# Side-chain replacements in a minibinder against Rpo4

An exposed strand edge offers backbone hydrogen bonds that need a partner in register, while a helical face mixing hydrocarbon with polar groups needs side chains of matching shape and polarity. This site presents both. It lies on Rpo4, a DNA-directed RNA polymerase subunit from Candidatus Bathyarchaeota archaeon. All structures and binding outcomes here come from computation, not from measurement.

Target sequence: MPRKIINEENLTISEAKHIVEKTIKNKDEAGELQRRTIDYLMKFVKLDYQQAKKLVKELVKQFKIEEVEAIQIANCMPESVDEIRIILAAKGKIIESEKLKGILNVLSKYRK

Starting minibinder: MIVKKKKKGQISVVRLELEEEDEDGEPFRANLLILFDGDKIVVIAFLYLGDDDVFIVAFEVSDPEDFEEELDEQFKEGLRELKRRRAARRRR

Backbone model:
């Protein structure tokens, strides 16, 4: 039987981390190699699971961007309008500077 | 190709659920967490053979074109371990 894709979805990094932690907790132990890989994944986590979830919902609702775009923003936590533009420009649409500034302002609420 | 060319400056995570048969024709499932970090691809895979156990493998792929070949190699290693555990349980 060839390789069959059953499901594909974009995740926040913190949701991915949550899945890994849940799975390891339910099975006796992670090997040293698996632990080092999980530590690597944690280097990219910028928001905890609940913060990332709330941010994605707020971005979609307030700015009418797609969920996959909001997920990308939450994963990257961009620090400038230009970085946000790069994430959103993948669709070729023109995005107003005020929308980009609005998004950046929302992100500042999740930075501590 | 499951994995496409990475975009510079973007970090993304994709969850992928697969069904496949091993070299002996036995079905197995895999759940993959695929991280694109702007430089390389990191894969965390959960392999399931039947209902009793899961094996976790983790690896890096520098070139997306090598992704499926590397995946196949890691699946073989993980399935061997799952089969070893199953054999040990059946002896008890």
């Amino acid at each position: 039987m060839p390789r069959k894709i059953i499901n594909e979805e974009n995740l926040t990094i913190s949701e991915a981390k949550h899945i890994v932690e849940k799975t390891i907790k339910n099975k006796d132990e992670a090997g040293e190699l698996q632990r080092r890989t999980i530590d690597y994944l944690m280097k990219f986590v910028k928001l905890d699971y609940q913060q990332a979830k709330k941010l994605v919902k707020e971005l979609v609702k307030q700015f009418k961007i797609e969920e996959v775009e909001a997920i990308q923003i939450a994963n990257c936590m961009p620090e400038s309008v230009d970085e946000i533009r790069i994430i959103l420009a993948a669709k070729g649409k023109i995005i107003e500077s005020e929308k980009l500034k609005g998004i950046l302002n929302v992100l500042s609420k999740y930075r501590k | 190709m499951i994995v496409k060319k990475k975009k510079k400056g973007q970090i993304s995570v994709v969850r992928l659920e697969l069904e496949e048969e091993d070299e002996d024709g036995e079905p197995f499932r895999a759940n993959l967490l695929i991280l694109f970090d702007g430089d390389k691809i990191v894969v965390i895979a959960f392999l399931y053979l039947g209902d009793d156990d899961v094996f976790i493998v983790a690896f890096e792929v520098s070139d997306p074109e090598d992704f499926e070949e590397e995946l196949d190699e890691q699946f073989k290693e993980g399935l061997r371990e799952l089969k070893r555990r199953r054999a040990a349980r059946r002896r008890r």

The 92-residue binder pairs its first strand with the target's N-terminal strand and lays its other strands against target helices. Each step is compared with the working design, the best so far. Residues belong to the binder unless marked as the target's.

## Step 1: p.Glu19Leu + p.Glu21Arg

On the first strand, Glu19 pairs with target Lys4 and touches Ile6, while Glu21 hydrogen-bonds to the target Met1 backbone. The variant is a comparable predicted binder and is not kept. Leu19 preserves both contacts, plausibly because pairing uses the main chain. Arg21 only grazes target Met1, so that hydrogen bond appears dispensable.

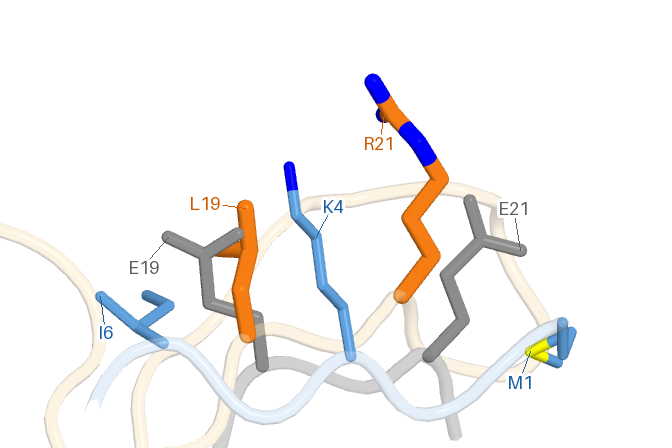
p.Glu19Leu + p.Glu21Arg beside target Met1, Lys4 and Ile6, with old side chains gray, new ones orange and target residues blue. The close-ups each come from a single predicted structure, whose polar contacts are dashed; only those that persist from model to model count as bonds in the text.

## Step 2: p.Ile11Val + p.Val13Phe + p.Leu16Asp + p.Glu17Ile

Along the same strand, Ile11 contacts target Phe44 and Gln72, Val13 target Leu11 and Ile13, Leu16 target Ile5 and Glu8, and Glu17 target Ile6 and Asn7. The result is a much poorer predicted binder, with no reliable placement on the target. Phe13 may crowd the interface and Asp16 may repel target Glu8, but neither is tested alone.

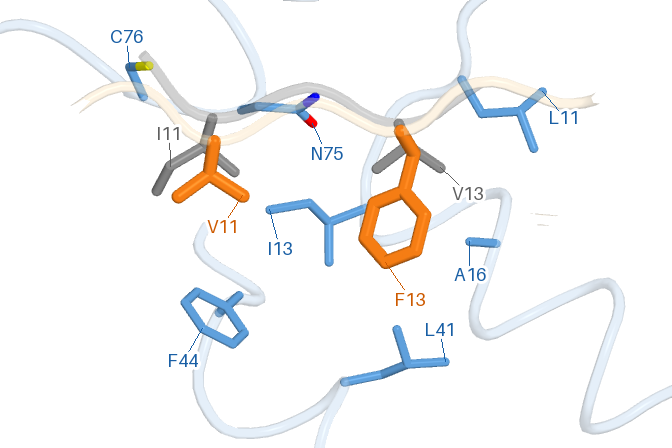
p.Val13Phe + p.Ile11Val near target Leu11, Ile13 and Phe44.

## Step 3: p.Ile2Leu + p.Glu21Arg

Loop residue Ile2 has no stable target contact, and Glu21 bonds to target Met1. This pair makes neither a better nor a poorer predicted binder. Leu2 reaches target Ile5 and Arg21 disengages, again suggesting tolerance at the strand's end.

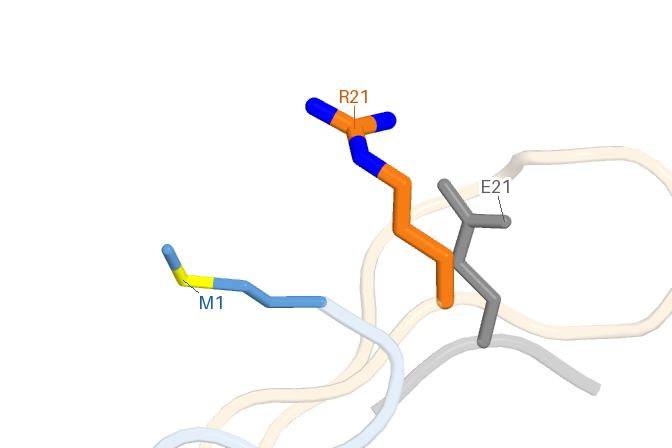
p.Glu21Arg beside target Met1.

## Step 4: p.Arg15Ser + p.Leu71Gln

Arg15 pairs and forms a salt bridge with target Glu9, also lying against Leu11; helical Leu71 brushes target Arg3. A poorer predicted binder results. Ser15 retains the pairing but loses the salt bridge and packing against target Glu9. Serine may cover too little of this strand, although Gln71, still peripheral, could disturb the binder's fold.

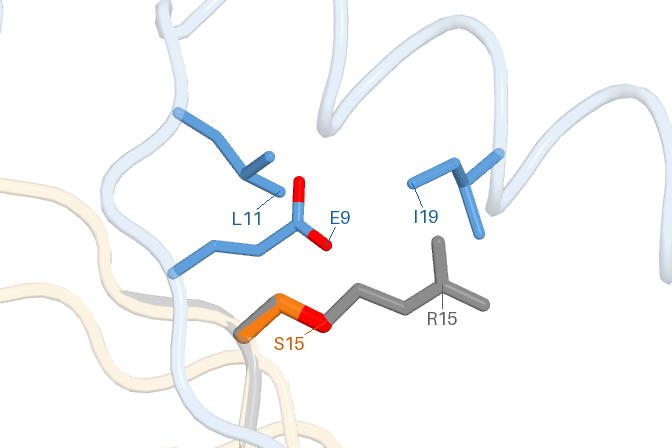
p.Arg15Ser with target Glu9, Leu11 and Ile19.

## Step 5: p.Leu16Ala + p.Val42Gln

Leu16 rests against target Ile5 and Glu8, and Val42, on the third strand, against target Tyr40. The variant is a poorer predicted binder. Both new side chains make only glancing contact, so lost nonpolar packing at either position is a likely cause.

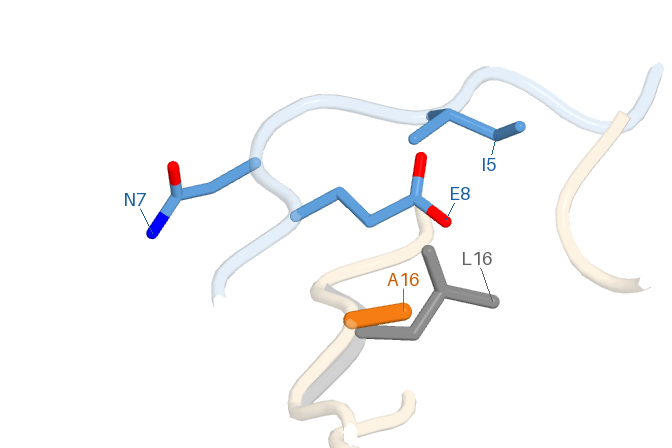
p.Leu16Ala with target Ile5, Asn7 and Glu8.

## Step 6: p.Arg15Val + p.Ala58Ser + p.Glu68Asp + p.Phe75Leu

Arg15 bridges to target Glu9, fourth-strand Ala58 meets target Thr37, and helical Glu68 and Phe75 skim target Arg3. Together the replacements give a much poorer predicted binder. Val15 keeps pairing and packing without the salt bridge, Ser58 loosens against target Thr37, and Leu18 loses target Ile5. Several small losses may add up.

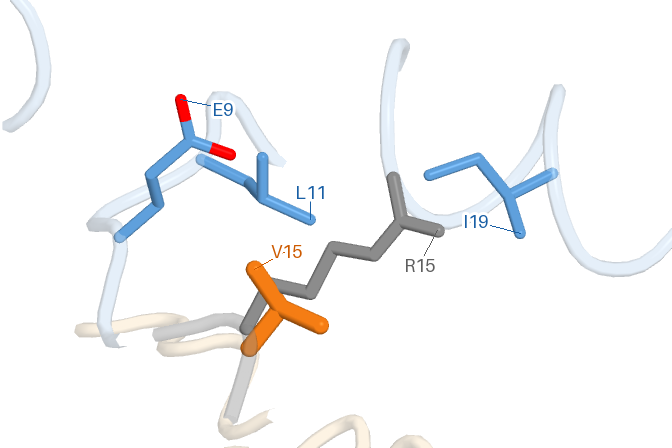
p.Arg15Val with target Glu9, Leu11 and Ile19.

## Step 7: p.Ile11Phe + p.Leu16Val

Ile11 contacts target Phe44 and Gln72, and Leu16 covers target Ile5 and Glu8. The variant is about as good a predicted binder and is not kept. Phe11 adds target Ile13, while Val16 holds both of leucine's contacts. A branched hydrocarbon seems sufficient at 16, where alanine falls short.

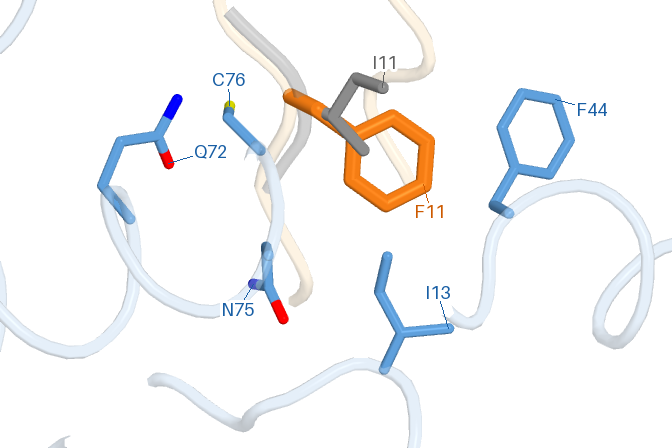
p.Ile11Phe with target Ile13, Phe44 and Gln72.

## Step 8: p.Leu16Ala + p.Leu18Phe

Leu16 and Leu18 flank target Ile5, with Leu18 also against target Arg3. This combination is a much poorer predicted binder. Ala16 again gives up target Ile5, while Phe18 keeps leucine's partners. The larger ring apparently cannot make up for the smaller neighbour and may itself fit badly.

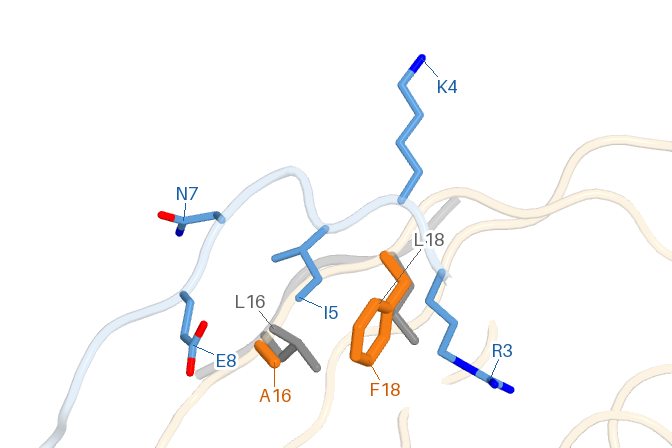
p.Leu18Phe + p.Leu16Ala near target Arg3, Ile5 and Glu8.

## Step 9: p.Leu35Gln + p.Phe55Tyr

Second-strand Leu35 lies against target Phe44; fourth-strand Phe55 makes no lasting target contact. The outcome is a much poorer predicted binder. Gln35 still reaches target Phe44, but Asp37 loses its hydrogen bond to target Tyr40. An amide probably suits this hydrophobic patch badly, though Tyr55 could act through the fold.

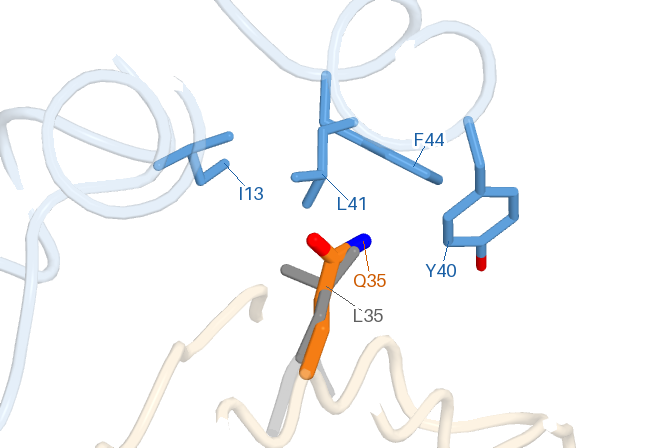
p.Leu35Gln with target Tyr40, Leu41 and Phe44.

## Step 10: p.Lys5Asp + p.Gln10Phe + p.Asn31Leu + p.Asp51Glu

First-strand Gln10 lightly touches target Gln72, Ile86 and Ile87. Loop residues Lys5 and Asp51 and second-strand Asn31 have no steady partners on the target. The variant is a better predicted binder and becomes the working design. Phe10 settles against target Ile86 and Ile87, Leu31 grazes target Ile19, and Ile44 gains target Leu41. Added hydrophobic burial is a plausible reason, but the four replacements share the credit.

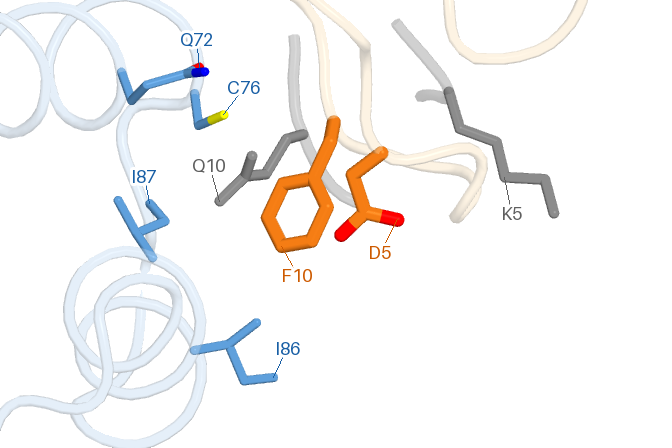
p.Gln10Phe + p.Lys5Asp, shown with target Gln72, Ile86 and Ile87.

## Step 11: p.Ile2Lys + p.Glu21Ile

In the new working design, Ile2 touches target Glu8 and bonds to it through the backbone, while Glu21 bonds to target Met1. Replacing both yields a poorer predicted binder. Lys2 disengages and Ile21 keeps only packing. Since losing the bond at 21 is tolerated earlier, position 2 is the likelier cause.

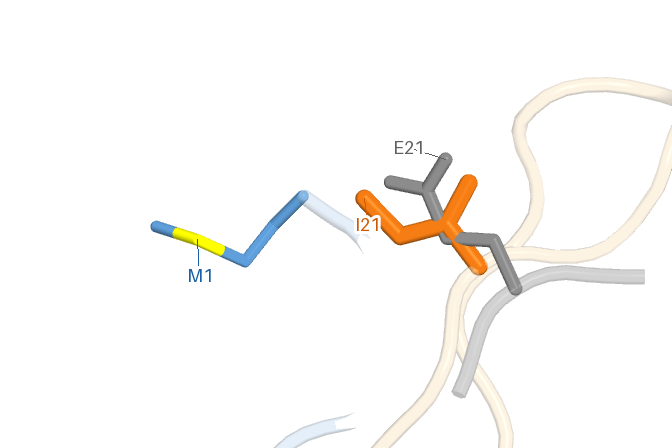
p.Glu21Ile beside target Met1.

## Step 12: p.Ile2Val + p.Leu18Ala + p.Glu19Pro + p.Arg85Met

Ile2 contacts target Glu8, Leu18 covers target Arg3 and Ile5, Glu19 pairs with target Lys4, and helical Arg85 forms a salt bridge with target Glu29. The variant is a much poorer predicted binder. Val2 and Met85 detach, Ala18 loses its packing, and Pro19, lacking an amide hydrogen, no longer pairs. Any of these losses could contribute.

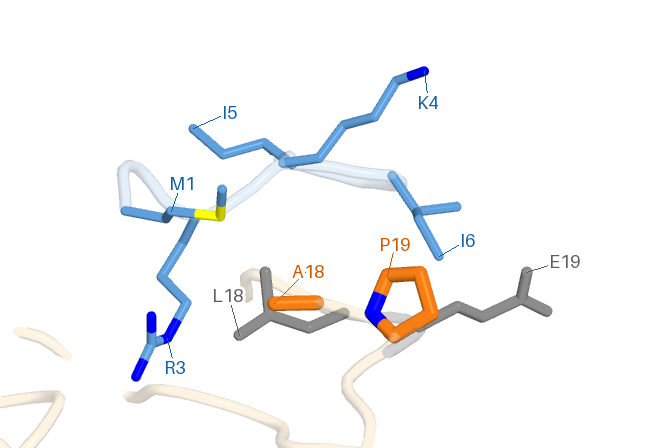
p.Glu19Pro + p.Leu18Ala near target Arg3, Lys4, Ile5 and Ile6.

## Step 13: p.Glu17Lys + p.Glu21Ser + p.Leu31Ile + p.Tyr48Trp

Glu17 pairs with target Ile6 and Asn7, and Glu21 bonds to target Met1. Leu31 and third-strand Tyr48 brush target Ile19 and Thr23, respectively. A much poorer predicted binder emerges. Lys17 stays paired, and Ile31 and Trp48 both engage target Ile19, but the binder shifts, and Leu18 and Glu20 lose packing against target Arg3. The new helix contacts may come at the strand's expense.

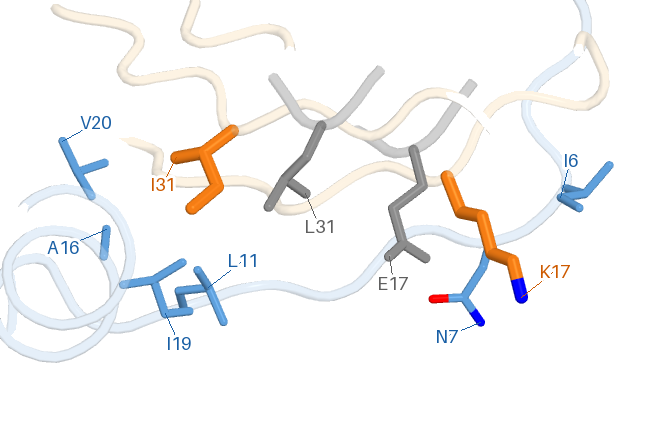
p.Glu17Lys + p.Leu31Ile near target Ile6, Asn7, Ala16 and Ile19.

## Step 14: p.Arg15Lys + p.Leu35Phe

Arg15 bridges to target Glu9, and Leu35 now contacts target Tyr40, Leu41 and Phe44. This pair gives a better predicted binder and is carried forward. Lys15 preserves arginine's interactions. Phe35 lies against target Ala16 and Leu41, while Phe10 moves from target Ile86 and Ile87 to Tyr40, Leu41 and Phe44. The two rings probably fill the hydrophobic surface more fully, although a contribution from Lys15 remains possible.

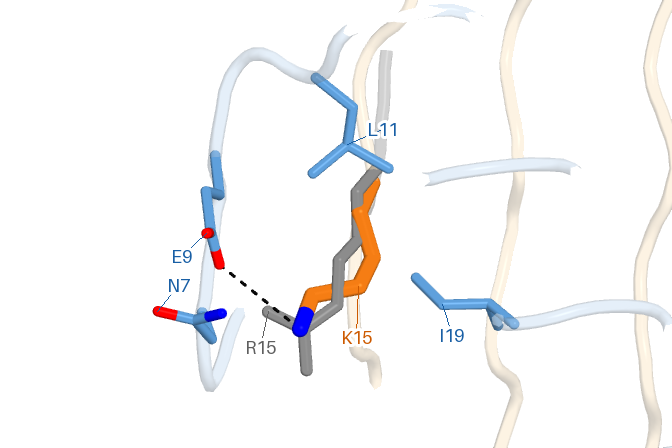
p.Arg15Lys with target Glu9, Leu11 and Ile19.

## Step 15: p.Ile56Phe + p.Phe75Gln

Fourth-strand Ile56 nestles among target Ile24, Glu29, Ala30 and Gln34, and Phe75 skims target Arg3. The variant is a much poorer predicted binder. Phe56 instead meets target Leu33, Gln34 and Thr37, the binder shifts, and Phe10 leaves its patch. The ring may be too bulky, or Gln75 may weaken the binder's core.

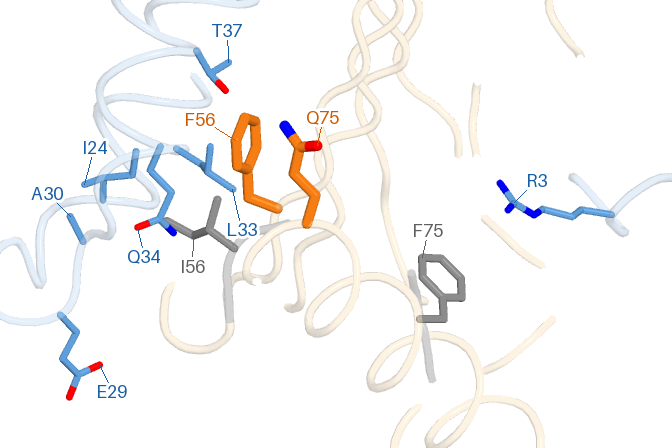
p.Ile56Phe + p.Phe75Gln with target Arg3, Ile24, Gln34 and Thr37.

## Step 16: p.Lys7Tyr + p.Phe10Tyr + p.Glu17Tyr + p.Ile44Trp

Loop residue Lys7 is free of the target, and Glu17 pairs with its strand. Phe10 covers target Tyr40, Leu41 and Phe44, and third-strand Ile44 meets target Thr37, Ile38 and Leu41. These replacements produce a much poorer predicted binder. Tyr7 and Trp44 add contacts, but Tyr10 retains only target Tyr40, and Ile11 and Ser12 lose contacts with target Gln72. Extra bulk may displace better-fitting interactions.

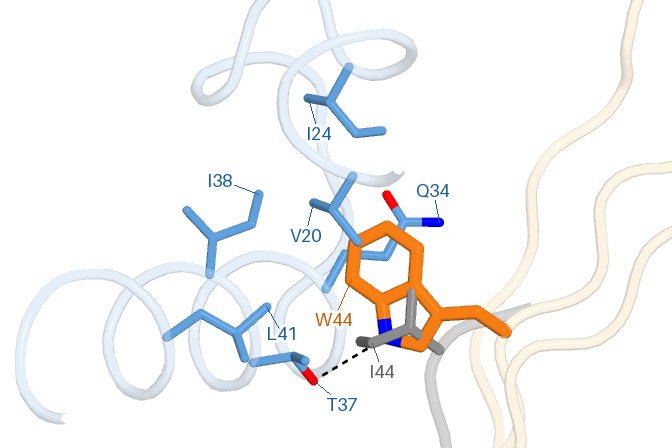
p.Ile44Trp among target Val20, Ile24, Gln34, Thr37 and Ile38.

## Step 17: p.Lys8Pro + p.Lys15Arg + p.Glu21Lys + p.Asp39Lys

Loop residue Lys8 makes a backbone hydrogen bond to target Lys46, Lys15 bridges to target Glu9, and Glu21 bonds to target Met1; loop residue Asp39 is unengaged. The variant is an essentially equivalent predicted binder and is not kept. All three polar links disappear, yet Arg15 retains pairing and packing. The salt bridge therefore seems less important than a long, flexible side chain at 15.

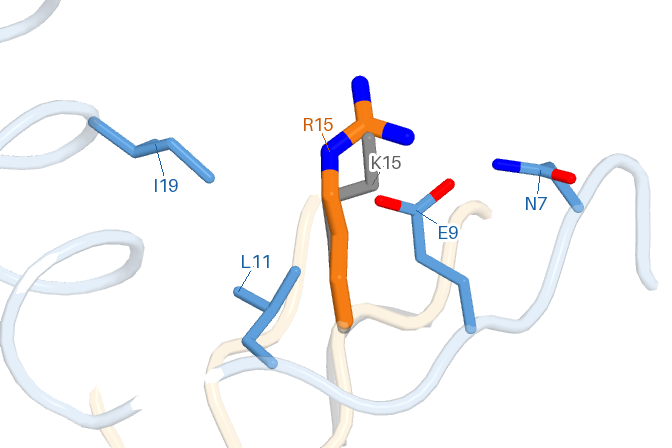
p.Lys15Arg with target Glu9, Leu11 and Ile19.

## Step 18: p.Ile11Phe + p.Lys15Trp + p.Ile44Val + p.Phe75Tyr

Ile11 now contacts target Gln72, Asn75 and Cys76, and Lys15 target Glu9 and Leu11. Ile44 meets target Thr37, Ile38 and Leu41, while Phe75 skims target Arg3. The result is a much poorer predicted binder. Phe11 turns to target Ile13 and Leu41, Trp15 reaches target Ile19, and Val44 scarcely makes contact. The binder shifts and Phe10 loses its patch, suggesting disrupted hydrophobic packing.

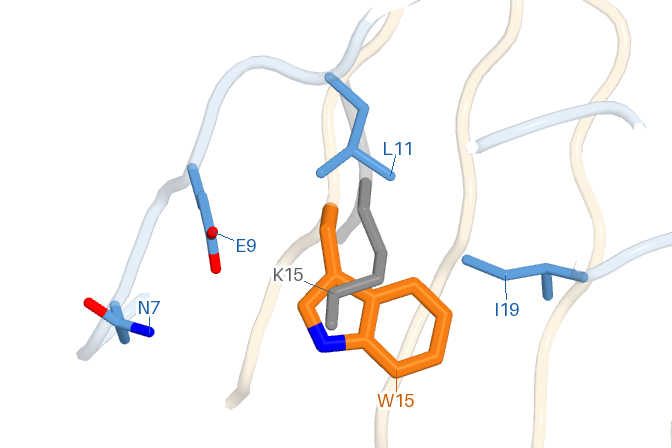
p.Lys15Trp with target Glu9, Leu11 and Ile19.

## Step 19: p.Leu18Val + p.Phe35Arg

Leu18 covers target Arg3 and Ile5, and Phe35 touches target Ala16 and Leu41. This pair is a poorer predicted binder. Val18 keeps both partners. Arg35 hydrogen-bonds to the backbone of target Tyr40, Leu41 and Lys43, while Phe10 returns to target Ile86 and Ile87. The new bonds probably fail to repay the lost aromatic packing, though Val18 may also contribute.

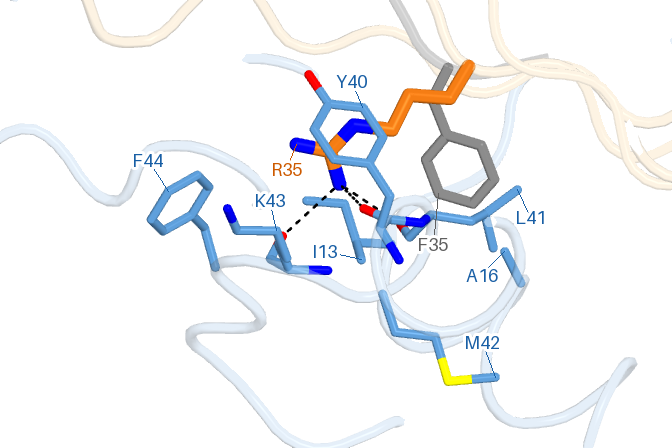
p.Phe35Arg with target Tyr40, Leu41, Lys43 and Phe44.

## The resulting design

The best design is that of step 14, carrying p.Lys5Asp + p.Gln10Phe + p.Arg15Lys + p.Asn31Leu + p.Leu35Phe + p.Asp51Glu. It is a much better predicted binder than the starting design, and its interface is modelled with confidence.

Final sequence: MIVKDKKKGFISVVKLELEEEDEDGEPFRALLLIFFDGDKIVVIAFLYLGEDDVFIVAFEVSDPEDFEEELDEQFKEGLRELKRRRAARRRR

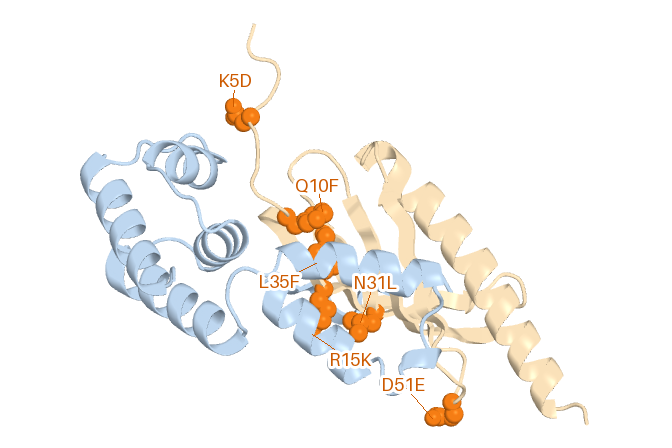
The final complex, with the target pale blue, the binder pale orange and side chains that differ from the start as orange spheres.

## What this target wants from a binder

The predictions favor an unbroken strand whose positions 13, 15, 17 and 19 pair with the target between Lys4 and Leu11. Along it, they favor lysine or arginine at 15, leucine or valine at 16, and leucine at 18. Position 21 tolerates either charge.

Against the helices, the favored arrangement has Phe10 and Phe35 around target Leu41, with Phe10 also covering target Tyr40 and Phe44. Ile44 and Ile56 supply moderately sized hydrocarbon against target Thr37 and Ile24, respectively, supported by Leu33 and Phe46.

Because every replacement is tested alongside others, individual preferences remain inferences. With that limit, the predictions argue against proline in the paired strand, alanine at 16 or 18, polar residues at 35, and large rings at 15, 44 or 56. They favor preserving the fit of strand and hydrophobic patch over adding contacts that shift the binder.